# Reading the interface of a minibinder for RNA pseudouridylate synthase

The target is RNA pseudouridylate synthase from Mycoplasmatota.

Target sequence: MTATERLKVLYEDNHLIVAVKEPDVLSQGDASGDVDMTTIIKEYIKEKYHKPGGVYLGLVSRLDRRVGGLMVFARTSKAAARFSRAIRDREFRKDYLAIVAGETNASGELTDYLVKTRKQGRMVATAAESADETARLATLKYRKIKTFRYDGKIFSVLLVNLVTGRYNQIRAQLALAGHPIVGDFKYGYRGNNYDDRLGLFCCRLAFRHPTTNALLDIRRLPSGWLWGNMEDDQIEFE

Starting binder sequence: DFLEQVKQAKRDLNQVGFSVAKRIREIRRKYGGYFHPERERLFKIIRHALKGIDALNEAIRELEALEAQ

Predicted complex (target, then binder):
Amino acid sequence: MTATERLKVLYEDNHLIVAVKEPDVLSQGDASGDVDMTTIIKEYIKEKYHKPGGVYLGLVSRLDRRVGGLMVFARTSKAAARFSRAIRDREFRKDYLAIVAGETNASGELTDYLVKTRKQGRMVATAAESADETARLATLKYRKIKTFRYDGKIFSVLLVNLVTGRYNQIRAQLALAGHPIVGDFKYGYRGNNYDDRLGLFCCRLAFRHPTTNALLDIRRLPSGWLWGNMEDDQIEFE
Amino acid sequence: DFLEQVKQAKRDLNQVGFSVAKRIREIRRKYGGYFHPERERLFKIIRHALKGIDALNEAIRELEALEAQ
């Protein structure tokens, strides 16, 4: 089954597409030539609508390579500009589910200044040592959905509301708080991750439609692996 | 010029935000705890700082657009 045939589209009209990114798929192509969502969705549009020429597709936001979940794409430059404005105005909601090591507080807010640095040949987000122009204010809120034990270890499942969208923000901030995401070896998770997976999934996008202004609130829960059946958790979104 | 004045105001506000964020981390490290009144007040200050940064970014975008004309 091709990547286009496996593409899960949750919402689609003339202005935008919301689709699910699988882990280890890039958001946008790079020099590696590895598979990416932008290419998959352009091919989907070209095939579905029988487009003979190039297809415009605007990337609204990114998910890290290893992170699965919901992504929205703009089908017009006008819609892309309006999404960009909504993100700047904080009128674009993103929620994530995270599995972290240890038992967290029932809820919390994390605030850090993050800077991108090179460490052992890889870019990582670290706590800034000063407020120079490279440091970015990063804030998120979370609520613990549950704790569980597995393999003699305790884990927490968090619902994370991403207020700002900095590079590797959730991964970095949870690690700085002492609760690295399961499988996030770059940010200090130690131990078995039980299936070469990262416990972070974008489960909700909520925003105003770029032309009609209708509220779109699109949700998807992860399943299997350490997620289990999240439908039984009866998660309430804010 | 106006653009540099606004950029300087943004740098100053970021310095305030950085100092507040640092204090929040110190409280988290020391108390590890759930609720702490000082920390909650500092979170409110961070939210105001973020709004201020957003407003200054908007002003910078407008000034850059004006200079491009």

Every structure and every effect on binding described here is a computed prediction, not a measurement.

## Contacts along the two helices

The first candidate makes two replacements in the starting design, which is the initial reference: G17L in helix 1 and L50W in helix 2. Predicted binding worsens. In the reference, G17 only grazes the target's Y113, while L50 rests against the target's R90, L137 and T164. The variant cannot be placed reliably on the target, so its contacts are unknown. Both replacements add bulk and may crowd the interface, but neither can be blamed alone.

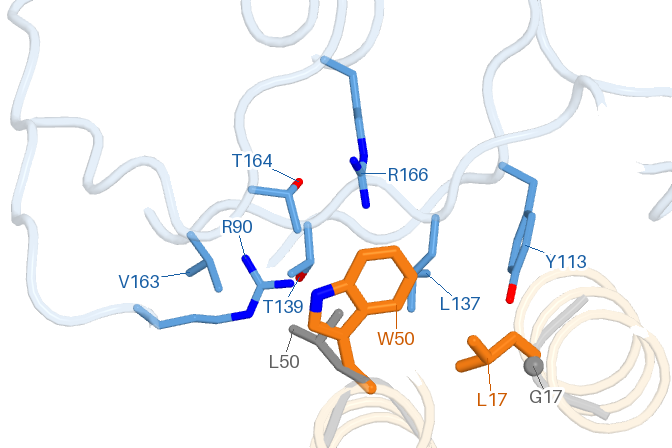
G17L and L50W, overlaid on the reference's pose, with old side chains in gray, new ones in orange and target residues, including R90, Y113, L137 and T164, in blue. Dashes in these pictures mark polar contacts in a single prediction; the discussion ignores those that don't recur across predictions.

According to the prediction, the N14F variant binds the target worse than the reference. N14, in helix 1, lies against the target's Y113 and hydrogen bonds to it through both backbone and side chain. Phenylalanine is larger and lacks the amide that makes the side-chain bond. With no dependable model of the new complex, either difference could explain the loss.

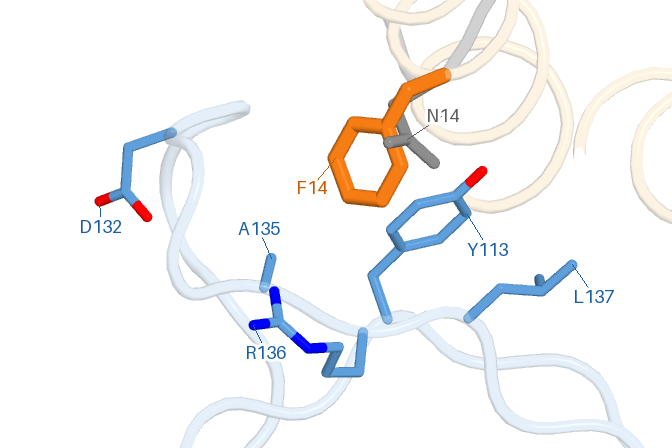
N14F beside the target's Y113, D132 and L137.

After I46L in helix 2, modelled binding deteriorates. I46 sits against the target's T111 and L137, and where the leucine would sit is uncertain. The two side chains are equal in size and similarly hydrophobic, but isoleucine branches closer to the backbone, which suggests that this patch is sensitive to shape.

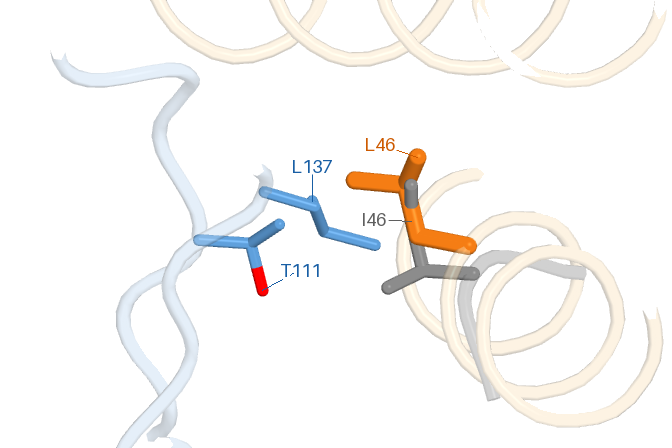
I46L with the target's T111 and L137.

F18Y, in helix 1, appears to compromise predicted binding. The F18 ring touches the target's Y113 and the target loop from A128 to A131. Tyrosine adds only a hydroxyl, but that group needs room and, if buried, a hydrogen-bond partner. It may find neither here, although the variant's placement is too uncertain to tell.

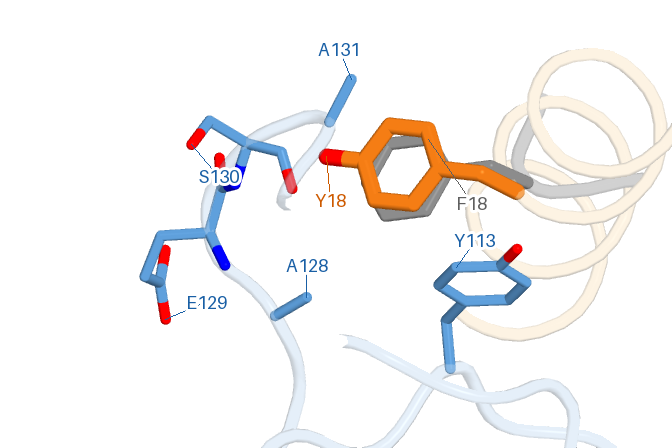
F18Y with the target's Y113 and loop residues A128 to A131.

The R11E variant is one to drop, as it is expected to bind worse. R11, in helix 1, leans on the target's E133 and forms a salt bridge with it. Glutamate reverses the charge, and no clear binding arrangement emerges. The likely cause is that an attraction has become a repulsion.

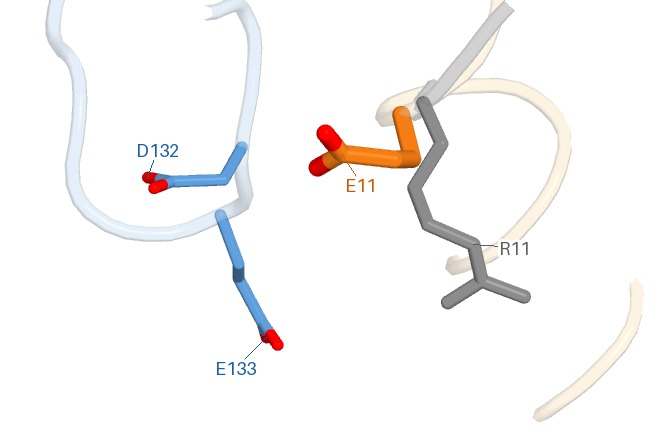
R11E near the target's D132 and E133.

Next comes R61E in helix 2, and computed binding worsens. R61 lies against the target's R88 although both are positive, so charge alone would argue for glutamate. Yet the variant yields no trustworthy pose in which to look for a salt bridge. Arginines can stack their flat guanidinium groups, and such a contact may be worth more here than the charges suggest.

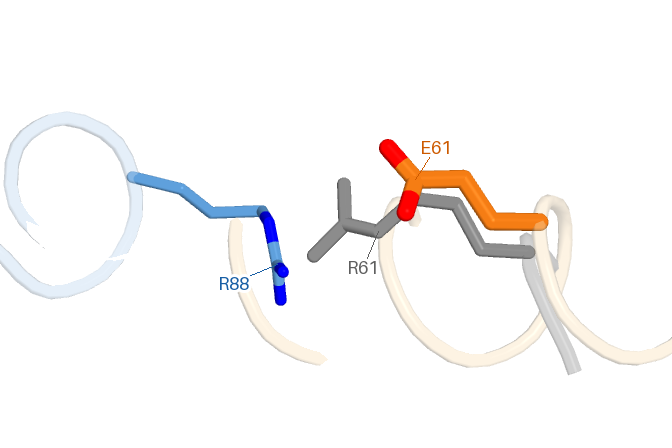
R61E next to the target's R88.

## The target strand from E109 to Y113

The prediction has the F43Q variant binding better than the reference. F43, in helix 2, simply rests on the target's E109. Glutamine keeps that contact and adds hydrogen bonds to the backbone of E109 and to the target's T111, while the binder's I24 also comes to touch T111. An amide can both donate and accept hydrogen bonds, which plausibly suits this polar stretch of strand. This candidate becomes the reference.

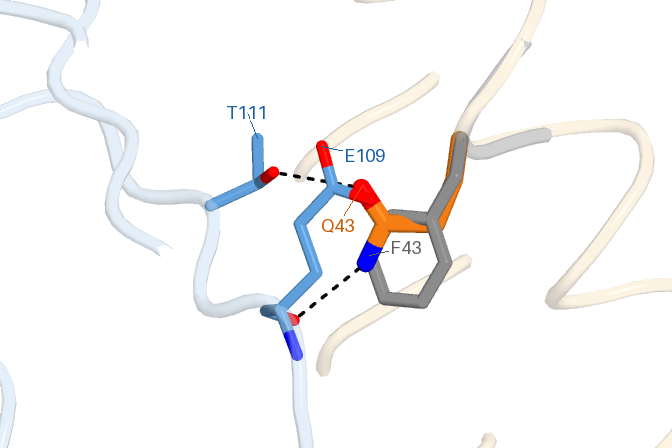
F43Q with the target's E109 and T111.

With R11Y and Q43Y together, predicted binding deteriorates sharply. The pair removes the charge that bridges to the target's E133 and the amide that bonds to the target's E109 and T111, putting a bulky ring in place of each. The complex is no longer modelled with confidence, and the loss cannot be divided between the two positions.

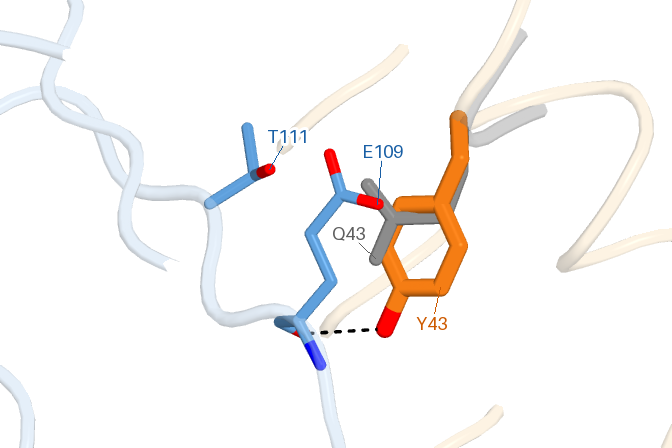
Q43Y, one of the paired replacements, with the target's E109 and T111.

G17A and A21V, made together in helix 1, appear to boost computed binding. Alanine at 17 makes a real contact with the target's Y113, which glycine hardly reaches. Valine at 21 keeps alanine's contact with Y113 and extends to the target's T111 and D112, although the binder's I24 loses touch with T111. These small nonpolar additions, a helical turn apart, probably fill spare room against the strand. Their separate contributions are unknown, and both pass into the new reference.

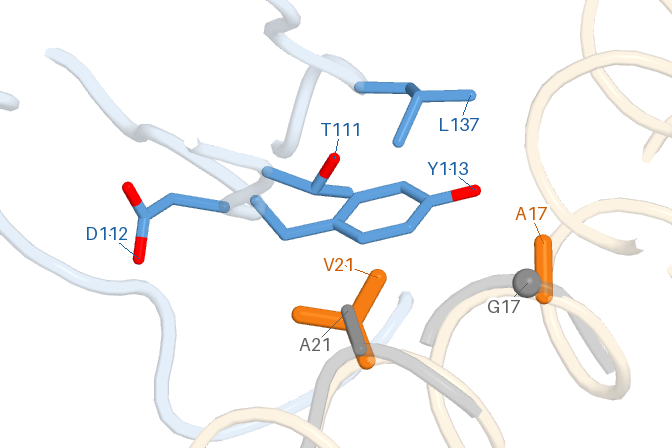
G17A and A21V with the target's T111, D112, Y113 and L137.

The Q43F variant brings no predicted gain and no loss, so the reference keeps Q43. The restored phenylalanine gives up the hydrogen bonds but now touches the target's T111 as well as E109. That wider contact may compensate, or A17 and V21 may make the bonds less important. Either way, glutamine's earlier advantage seems to depend on the surrounding sequence.

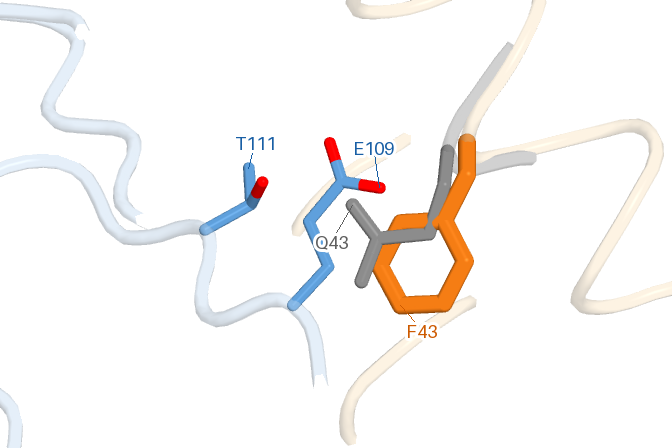
Q43F against the target's E109 and T111.

The next replacement is A17Q, and modelled binding worsens greatly. Alanine's methyl group fits against the target's Y113, whereas the glutamine variant finds no convincing placement. Leucine at this position also belongs to a losing candidate, albeit paired with another change. Both results fit a space that admits only a small side chain.

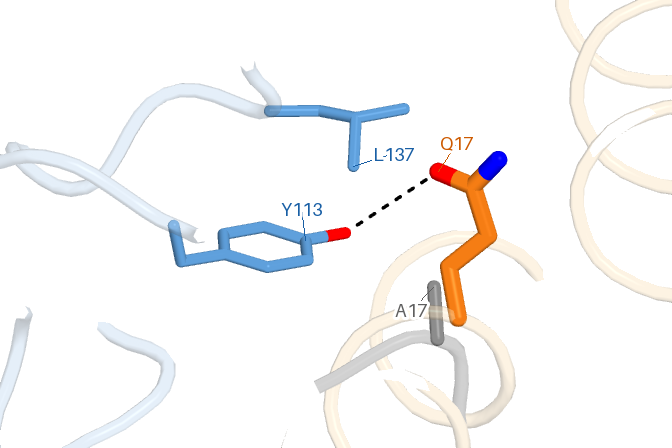
A17Q near the target's Y113 and L137.

According to the prediction, the N14S variant binds far worse than the reference. Serine keeps the hydrogen bond from the binder's backbone to the target's Y113, but loses asparagine's side-chain bond and its close fit against that tyrosine. Being polar is apparently not enough. Taken with N14F, this suggests that the site needs a hydrogen-bonding group at asparagine's reach.

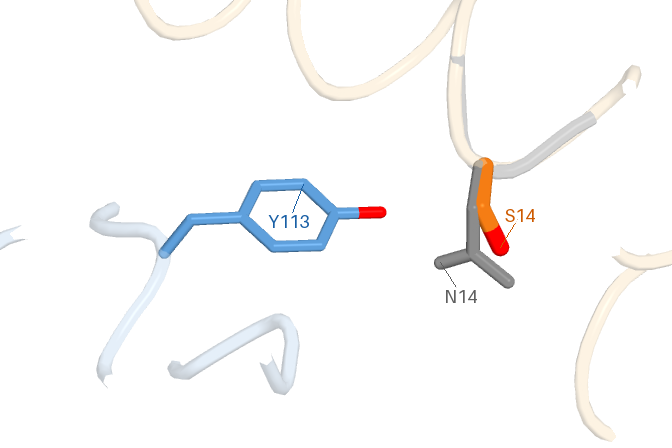
N14S beside the target's Y113.

## The target's loops and the surroundings of Y113

After R11K, expected binding remains comparable, and R11 stays in the reference. Lysine preserves both the close contact and the salt bridge with the target's E133. Set beside R11E, this implies that a long, positive side chain matters more than arginine's particular headgroup.

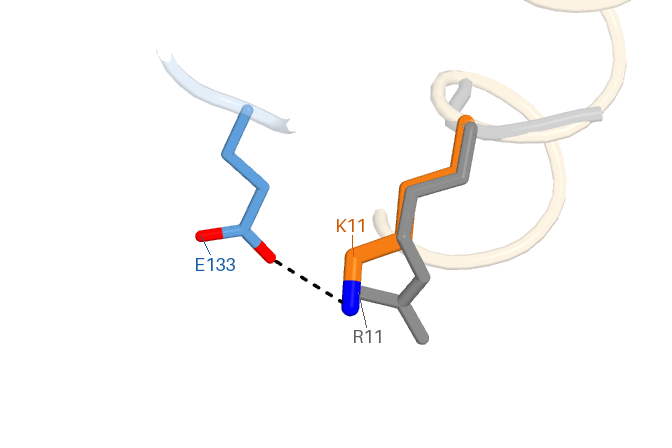
R11K with the target's E133.

R11H combined with R61T appears to compromise predicted binding. Neither new residue holds a lasting contact with the target, so the salt bridge to its E133 and the contact with its R88 both disappear. Histidine is shorter than arginine and mostly uncharged, and threonine is shorter still. The binder's Q15 gains a hydrogen bond to the backbone of the target's A131, evidently too little to compensate. Either replacement, or both, could be responsible.

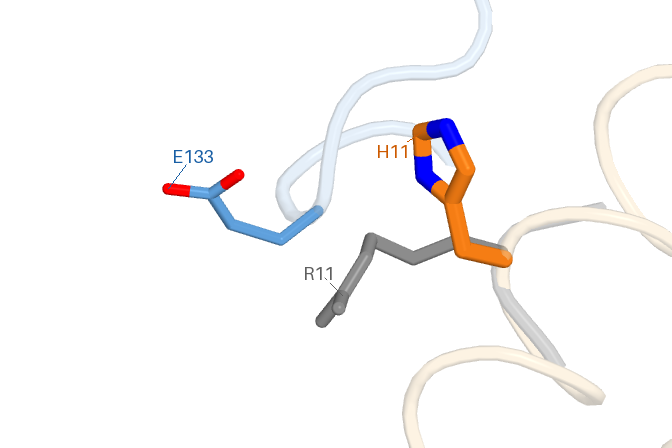
R11H, one of the paired replacements, near the target's E133.

The variant carrying F18W and Q43H is dropped, with far worse computed binding. Tryptophan retains most of phenylalanine's contacts but loses the target's A128. Histidine still touches the target's E109 and bonds to its T111, but misses the E109 backbone. Elsewhere, the binder's N14 no longer nestles against the target's Y113, and its V21 loses the target's T111 and D112.

A hydrogen bond from binder Q15 to the target's A131 backbone and a salt bridge from binder E58 to target R85 appear without rescuing the candidate. The larger ring may nudge helix 1 out of place, though its effect cannot be separated from that of Q43H.

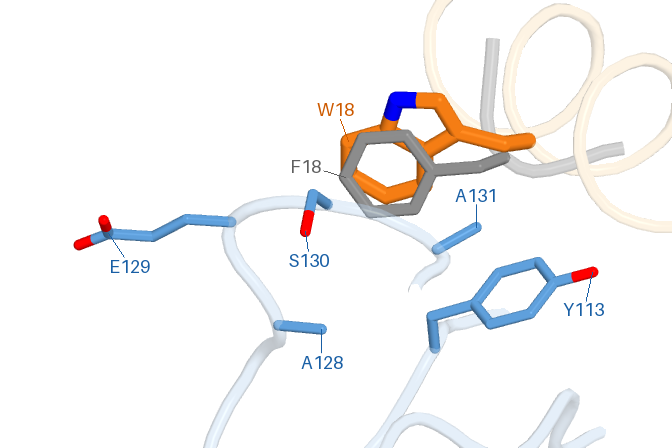
F18W, one of the paired replacements, with the target's Y113 and A128 to A131.

For Y34G, in the loop between the binder's helices, predicted binding improves, and the replacement is carried into the reference. Tyrosine by this stage only brushes the target's N105, and glycine does the same, so the contacts at this position do not explain the gain. Glycine allows backbone angles that other residues disfavor and might let the loop settle more easily, but that is conjecture.

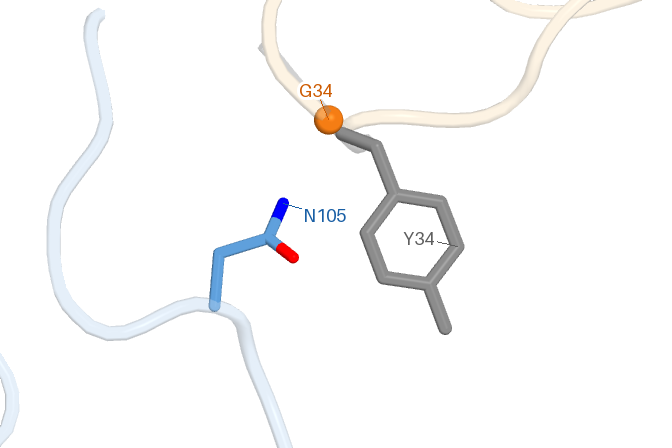
Y34G near the target's N105.

Made on this updated reference, N14F is predicted to bind far worse. The amide that bonds to the target's Y113 is again removed, and again the binder has no reliable position on the target. The gains elsewhere do not appear to make this asparagine dispensable.

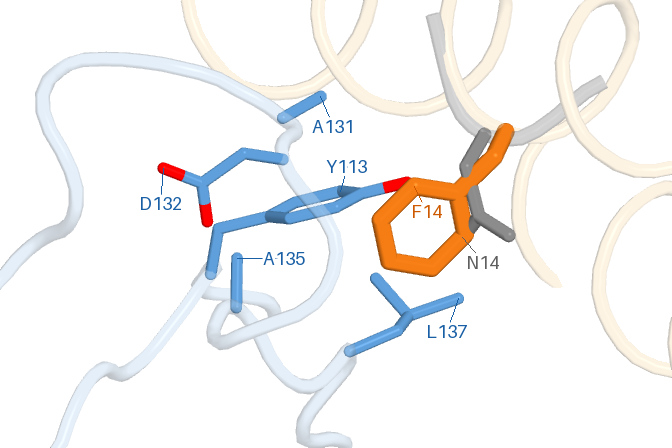
N14F among the target's Y113, A131, D132, A135 and L137.

## The interface as a whole

The best design overall carries G17A, A21V, Y34G and F43Q. It is predicted to bind far better than the start, and its interface is modelled with confidence.

Its sequence: DFLEQVKQAKRDLNQVAFSVVKRIREIRRKYGGGFHPERERLQKIIRHALKGIDALNEAIRELEALEAQ

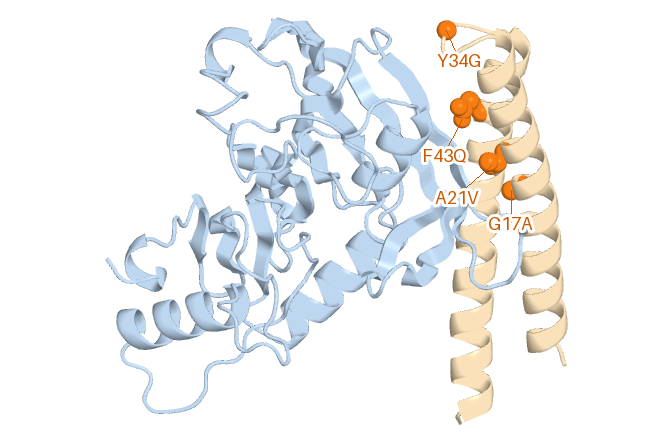
The whole final complex, with the target in pale blue, the binder in pale orange and side chains that differ from the start as orange spheres.

The predictions favor a binder whose first helix fits closely around the target's Y113. That means asparagine at 14 for hydrogen bonding, small nonpolar residues at 17 and 21 (alanine and valine), and phenylalanine at 18 to span Y113 and the target's A128 to A131 loop. A long positive residue at 11, arginine or lysine, pairs with the target's E133. The final model also shows binder R28 in a salt bridge with target D112 and the backbone of binder G33 bonded to target N105, though neither position is varied. In the binder's loop, glycine is preferred to tyrosine at 34.

On the second helix, the predictions favor isoleucine at 46 against the target's T111 and L137, and arginine at 61 beside its R88. Glutamine at 43 suits the target's E109 and T111, although phenylalanine does as well once A17 and V21 are present. The binder's L50 and D54 meet the target's R90, the former through nonpolar contact and the latter through a salt bridge.

The models disfavor a negative charge at 11 or 61, a long side chain at 17, and either serine or phenylalanine at 14. Tryptophan at 18 or 50 is suspect, though seen only in paired replacements. Even F18Y and I46L lower predicted binding, so chemical similarity is no guarantee of a fit on this surface.